The starting design, a 123-residue nanobody, sat against a helix of the monooxygenase YdhR from Pseudomonadota, holding it between CDR2 and CDR3. All structures and binding effects described here were predicted by computation, and none was measured at the bench.

Target sequence: MTFALLQVDFPFSGPWGQGLEGISHDLAADIASEPGLRWKIWTECQDQRVAGGLYLFESHAFAEKYLLKHSKRLADFGVQDLRAIIFDVNDALTAMTRGPI

Starting nanobody: QVQLQESGGGLVQAGGSLRLSCTTSGRTSSIRVMSWFRQAPGEEREFVGAILLRSDATDYADSVKGRFTISRDNAKNTFYLQMNSLKTEDTAVYYCAAARGYFWIKPSDADYWGQGTQVTVSS

Predicted structure:
């Protein structure tokens, strides 16, 4: 099994922290049921006005399918200039550093 | 390097169908997205559709959704654009494009381009 890590970020005007939690509860529940997703780390950087996430998927195919769906969903919310990379995961090095795989 | 060659363009009546082909060669293992774009005279190239190569997931411009379909034949290293219910507004030079990253909407993000094939839809 070859894990894939999807890294997404985009310009974002807020809300941040607890405000983000409030508007994102239903989205987070939907993402939690995404096929092939092992976990997501939600990321936000208020100073740089950037939000995003790191997603561990069971395969590159799952990550691609999610990226297509999510990028359209974010565009519907007005998100522009989304950046995304799908990485291979180096299992041995990740395990040595206690990465959650 | 990756080489792309389109074929299958021509003259077709409105309401008709046409299938374009894009044959790929070279070092294709780094390609993540194959896309189709089109350009009408005096206009900028516009996105038509894309296929993400590790899933076969597809995306289409609203103007063609439901009428155009992208598929591929790995044995022939060929990607297809099936165009149905053609309209005169679909008249354009159609381009096959390839990207190493997950960018498929903007022409500036494509890494490789074909030479284009003319599609003319008559009333």
């Amino acid at each position: 099994m070859t894990f894939a890590l999807l890294q997404v970020d985009f310009p974002f005007s807020g809300p941040w922290g607890q405000g983000l939690e409030g508007i994102s509860h239903d989205l987070a529940a939907d993402i939690a049921s995404e096929p092939g997703l092992r976990w997501k780390i939600w990321t936000e950087c208020q100073d740089q006005r950037v939000a995003g996430g790191l997603y561990l998927f069971e395969s590159h195919a799952f990550a691609e399918k999610y990226l297509l769906k999510h990028s359209k969903r974010l565009a519907d919310f007005g998100v522009q200039d989304l950046r995304a990379i799908i990485f291979d995961v180096n299992d041995a090095l990740t395990a040595m550093t206690r990465g959650p795989i | 390097q990756v080489q792309l060659q389109e074929s299958g363009g021509g003259l077709v009546q409105a309401g008709g169908s046409l299938r374009l082909s894009c044959t790929t060669s070279g070092r294709t293992s780094s390609i993540r997205v194959m896309s189709w774009f089109r350009q009408a005279p005096g206009e900028e190239r516009e996105f038509v559709g894309a296929i993400l190569l590790r899933s076969d997931a597809t995306d289409y411009a609203d103007s063609v959704k439901g009428r155009f379909t992208i598929s591929r034949d790995n044995a022939k290293n060929t990607f297809y654009l099936q165009m149905n219910s053609l309209k005169t507004e679909d008249t354009a030079v159609y381009y096959c494009a390839a990207a190493r990253g997950y960018f498929w909407i903007k022409p500036s993000d494509a890494d490789y381009w074909g030479q284009g094939t003319q599609v003319t839809v008559s009333s």

Residues are numbered sequentially along each chain, with no antibody scheme. The target's E64 lay at the centre of the site, where the binder's L52 rested against it and R54, S55 and Y102 made hydrogen bonds with it. Farther along the helix, the binder's W104 and D59 met target L68, and D59 formed a salt bridge with target K72. The binder's framework K65 also lay near that lysine.

Step 1 made the edit D59E in CDR2, which was predicted to weaken binding greatly relative to the start, the initial baseline. Glutamate keeps the charge that paired with target K72 but carries it one methylene farther out. The variant had no reliable pose, so contacts could not explain why so modest an edit cost so much.

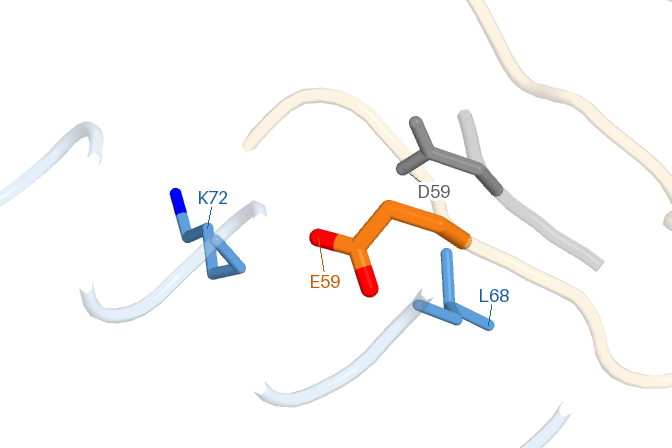
D59E is shown beside target L68 and K72, with the old side chain gray, the new one orange and target residues blue. Each close-up shows one of several predicted models, with close polar atoms joined by dashes; some don't hold up in repeat predictions, and the text doesn't count them.

Step 2 combined S55K in CDR2 with Y102D in CDR3 and badly underperformed the baseline in silico. The serine had nestled among target A61, E64 and K65, while the tyrosine had hydrogen-bonded to target E64 and covered L67 and I86. The variant could not be placed with confidence. Lysine may have been too long, and aspartate may have repelled E64.

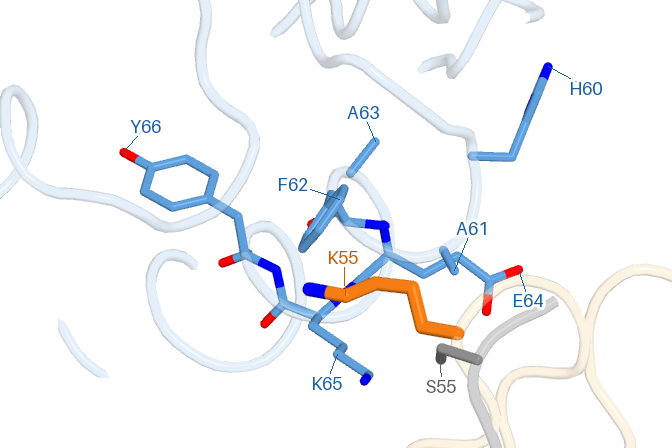
S55K is laid onto the baseline pose near target A61, E64 and K65.

With R54T in CDR2, step 3 gave weaker predicted binding. The arginine had lain along target H60 and E64, with a hydrogen bond to the histidine and a backbone one to the glutamate. The new pose was uncertain, but a short, branched threonine probably could not span the same distance.

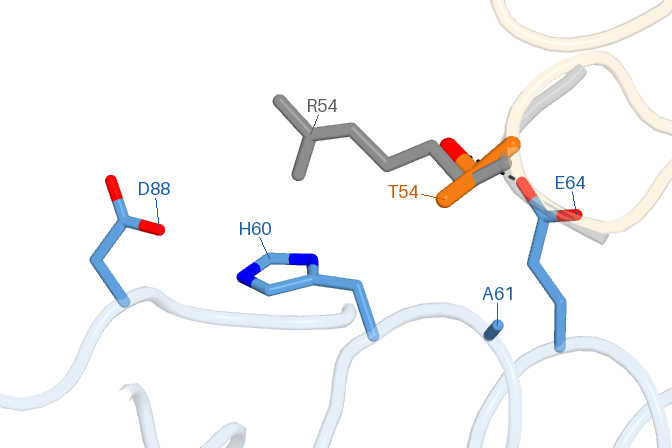
R54T appears with target H60, A61, E64 and D88.

Step 4, D59R, was far inferior by the score. No dependable pose emerged. Reversing the charge removed the acidic partner of target K72 and could have added repulsion, although charge cannot be the whole story, since glutamate had also fared poorly here.

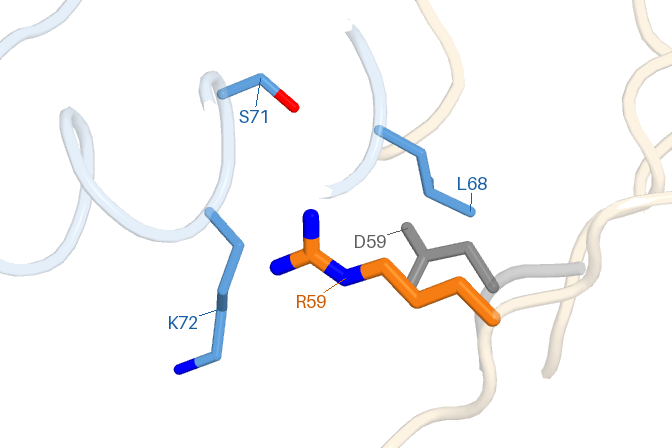
D59R is drawn with target L68, S71 and K72.

In step 5, the CDR2 pair L52R and S55P was predicted to diminish binding sharply. Both original residues had touched target E64, and their replacements could not be located reliably. Proline lacks an amide hydrogen and restricts the backbone, so it may have disrupted the serine's hydrogen bonding, while arginine may have crowded the leucine's place.

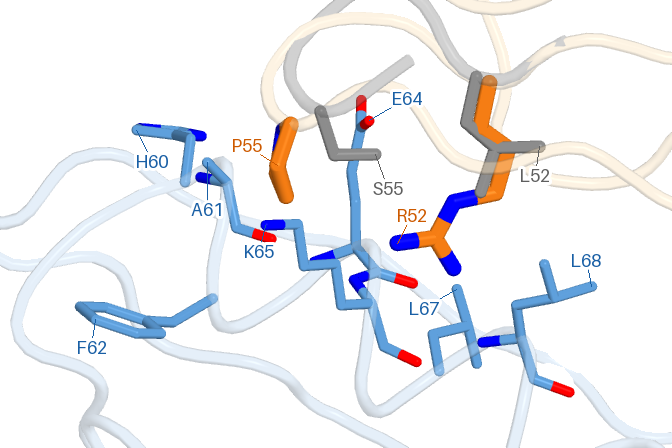
S55P and L52R are overlaid on the baseline pose near target A61, E64, K65 and L68.

Step 6 paired D59E with I105R in CDR3, and predicted binding was stronger. The isoleucine had made no steady contact, whereas the long, polar arginine hydrogen-bonded to target S71. Position 59 lost its salt bridge but stayed against target L68, which the binder's L52 now reached too. Because D59E alone had done poorly, the arginine appeared to make the difference, at least alongside E59. Both edits entered the baseline.

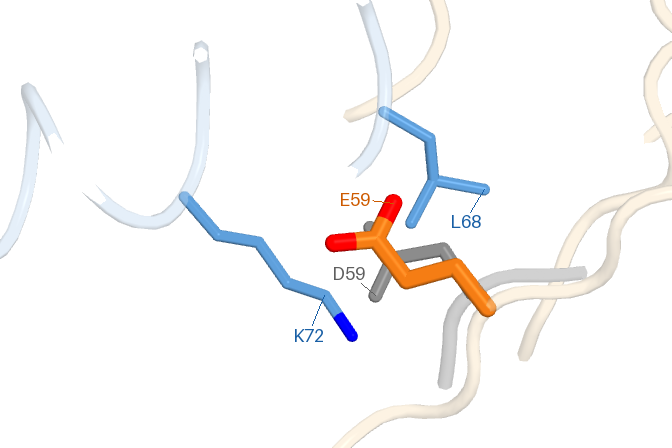
D59E is shown next to target L68 and K72.

Step 7, F103Y in CDR3, was predicted to boost binding greatly. The phenylalanine had rested on R83 and A84, in a strand of the target. Tyrosine kept the R83 contact and hydrogen-bonded to the A84 backbone. Its hydroxyl plausibly satisfied an exposed polar group on the strand without sacrificing the ring's packing. This edit was carried forward as well.

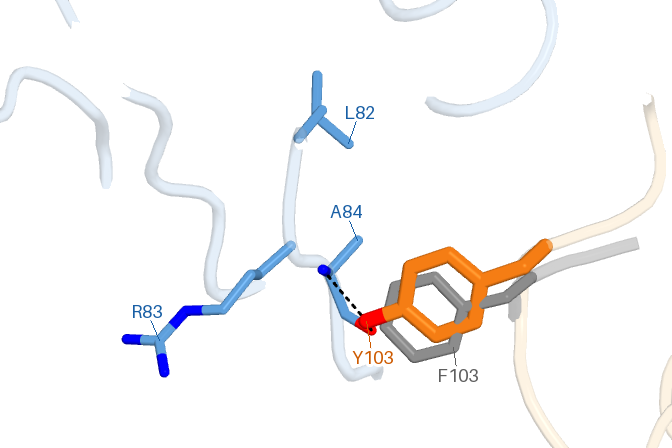
F103Y appears beside target L82, R83 and A84.

Y102F and R105N, the edits of step 8, heavily underperformed the new baseline in silico. Phenylalanine lacked the hydroxyl that had engaged target E64. Asparagine was probably too short to replace R105, which by now hydrogen-bonded to both target S71 and the backbone of target L68. With no trustworthy pose and two edits at once, the blame could not be divided.

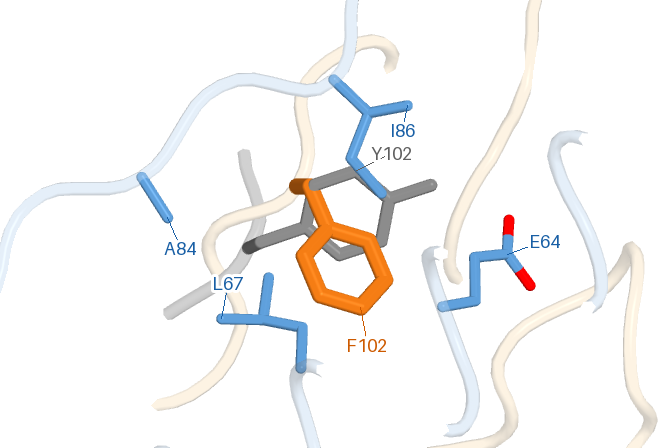
Y102F is drawn among target E64, L67, A84 and I86.

Step 9 introduced L53R in CDR2 and was inferior by the score. Leucine and arginine alike only grazed target E64, so the added positive charge found no salt bridge. The contacts did not explain the decline.

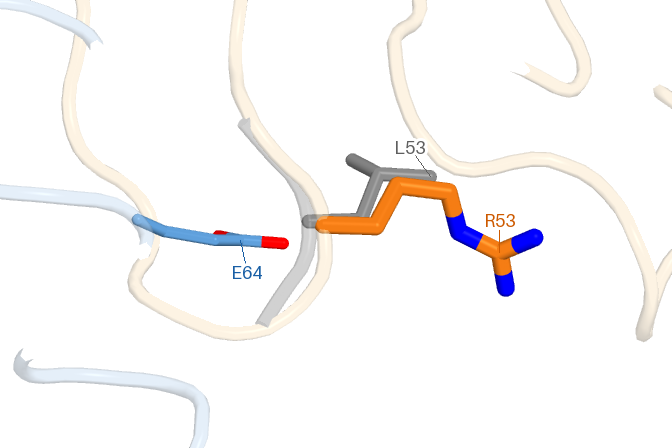
L53R is shown with target E64.

Step 10 joined R32K in CDR1 to E59V, and predicted binding was much weaker. Position 32 still only brushed target E64, and valine still touched target L68. Elsewhere, however, the binder's L52 left L68, its R105 lost the hydrogen bond to target S71, and its K65 moved away from target K72. This suggested a shift in seating that cost more than separating two lysines could repay.

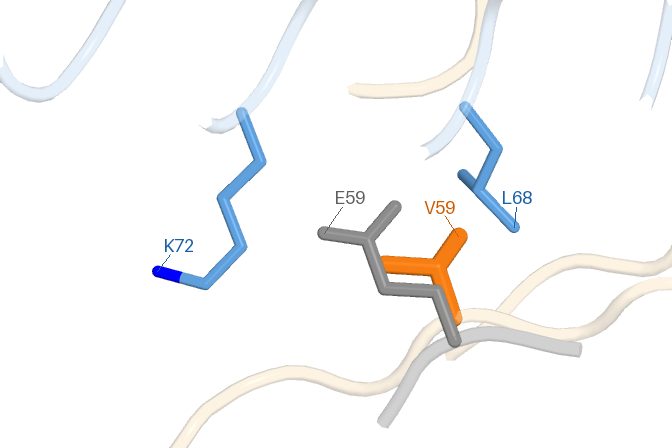
E59V appears with target L68 and K72.

In step 11, E59D together with K106R in CDR3 was predicted to weaken binding. Aspartate restored the salt bridge to target K72, and position 106 had no steady contact before or after. Again the binder's L52 lost target L68, and its R105 lost the hydrogen bond to target S71. Both variants that replaced E59 shared these losses, hinting that glutamate helped position its neighbours in this baseline.

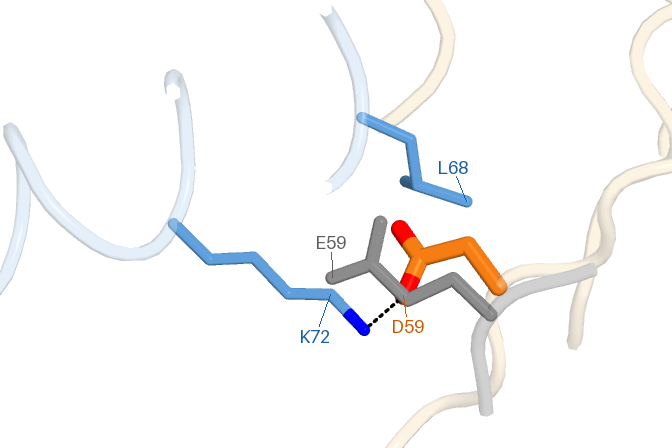
E59D is drawn beside target L68 and K72.

Step 12, K106E alone, underperformed in silico. Neither side chain made lasting contact with the target, so the interface offered no direct explanation. An effect on loop shape or overall charge was possible.

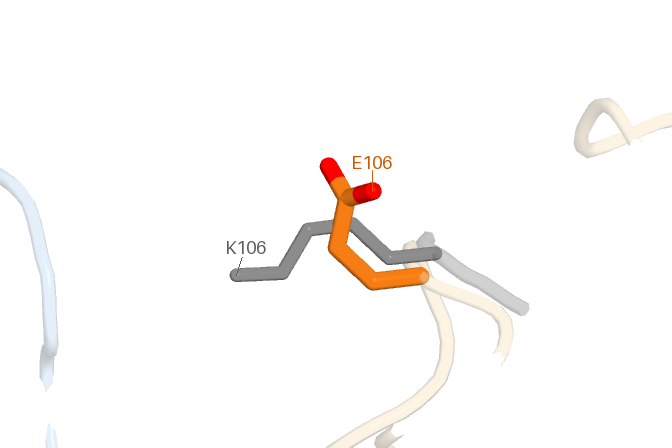
K106E is shown with no target residue close enough to draw.

Step 13 brought S55D and Y103D, which were predicted to diminish binding severely. The pose was unresolved. One aspartate would have put negative charge where serine had bonded to target E64, and the other removed the ring and hydroxyl that had engaged target R83 and A84.

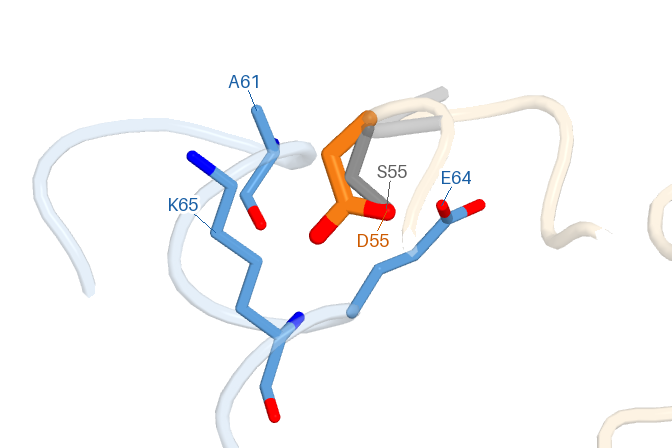
S55D is laid onto the baseline pose beside target A61, E64 and K65.

The CDR2 edits S55W and T58L made step 14 far inferior by the score. The threonine had only skimmed target L68, whereas the serine had fitted closely against the helix. Tryptophan's bulk was therefore the likelier problem, though there was no convincing pose to confirm it.

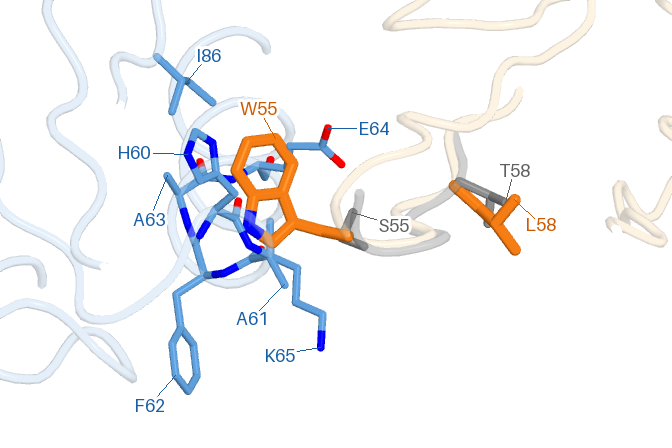
S55W and T58L are overlaid on the baseline pose near target H60, A61, E64 and K65.

For step 15, R54L with S55Q, predicted binding was far weaker. These neighbours had supplied CDR2's hydrogen bonds to target H60 and E64. The variant's placement was uncertain, but a leucine side chain cannot make such bonds, and glutamine may have overshot the serine's partner.

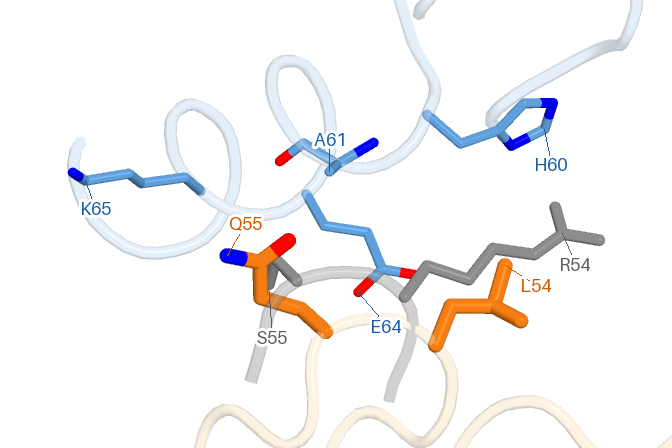
S55Q and R54L appear with target H60, A61, E64 and K65.

Step 16 combined S55R with Y102I and underperformed by a wide margin in silico. Both original side chains had hydrogen-bonded to target E64, and no reliable pose remained. Arginine complements that residue's charge but probably lacked room, while isoleucine offered neither ring nor hydroxyl.

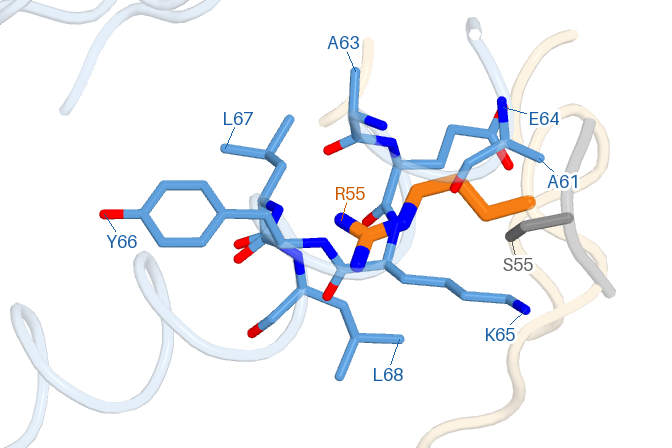
S55R is laid onto the baseline pose near target A61, E64, K65 and L68.

In step 17, S55E and Y102R were predicted to weaken binding greatly. The new contacts could not be assigned with confidence. Glutamate would have brought bulk and like charge toward target E64, and arginine seemed a poor substitute for an aromatic ring over target L67 and I86.

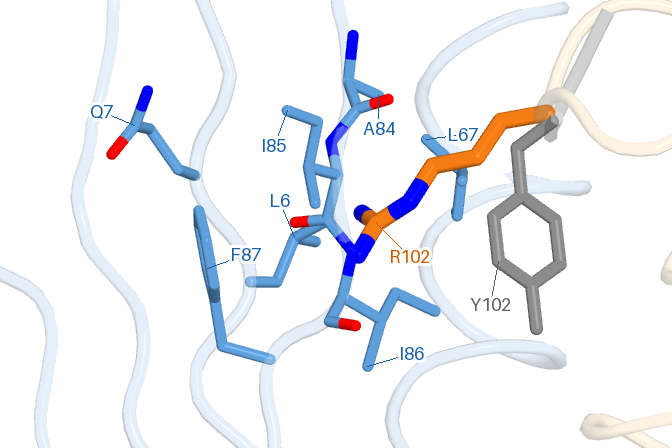
Y102R is overlaid on the baseline pose near target L67, A84 and I86.

The best design overall was the baseline reached at step 7, carrying D59E, F103Y and I105R. Its predicted binding was far stronger than the start's, and its interface was modelled with moderate confidence.

Final nanobody: QVQLQESGGGLVQAGGSLRLSCTTSGRTSSIRVMSWFRQAPGEEREFVGAILLRSDATEYADSVKGRFTISRDNAKNTFYLQMNSLKTEDTAVYYCAAARGYYWRKPSDADYWGQGTQVTVSS

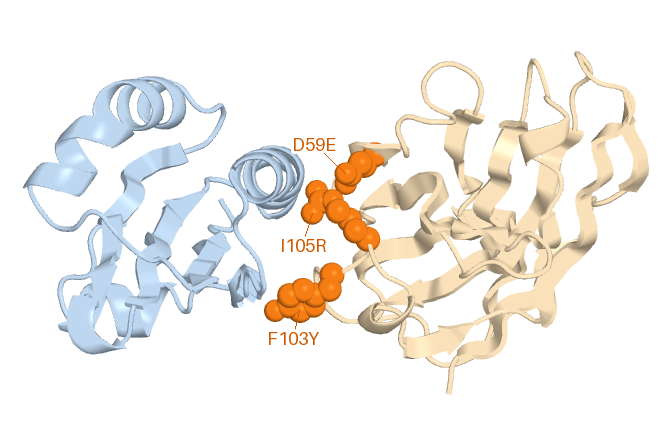
The whole final complex is shown with the target pale blue, the binder pale orange and the side chains from D59E, F103Y and I105R as orange spheres.

Taken together, the predictions favored a binder that surrounded target E64 with hydrogen bonds. That meant a small, polar serine at binder position 55, a long arginine at 54 reaching target H60, and a tyrosine at 102 whose ring also covered target L67 and I86. Around this core, they favored tyrosine at 103 for the target strand and arginine at 105 for target S71 and the L68 backbone. The binder's L52, E59 and the unedited W104 covered target L68, although glutamate at 59 was favored only in the company of R105.

The predictions argued against larger, charged or proline residues at binder position 55 and against replacing Y102, with the caveat that neither position was ever edited alone. They also disfavored shortening R54, placing arginine at 53 or 59, and reversing the charge at 106. A salt bridge to target K72 was dispensable, and did not appear worth recovering at the expense of the contacts with target L68 and S71.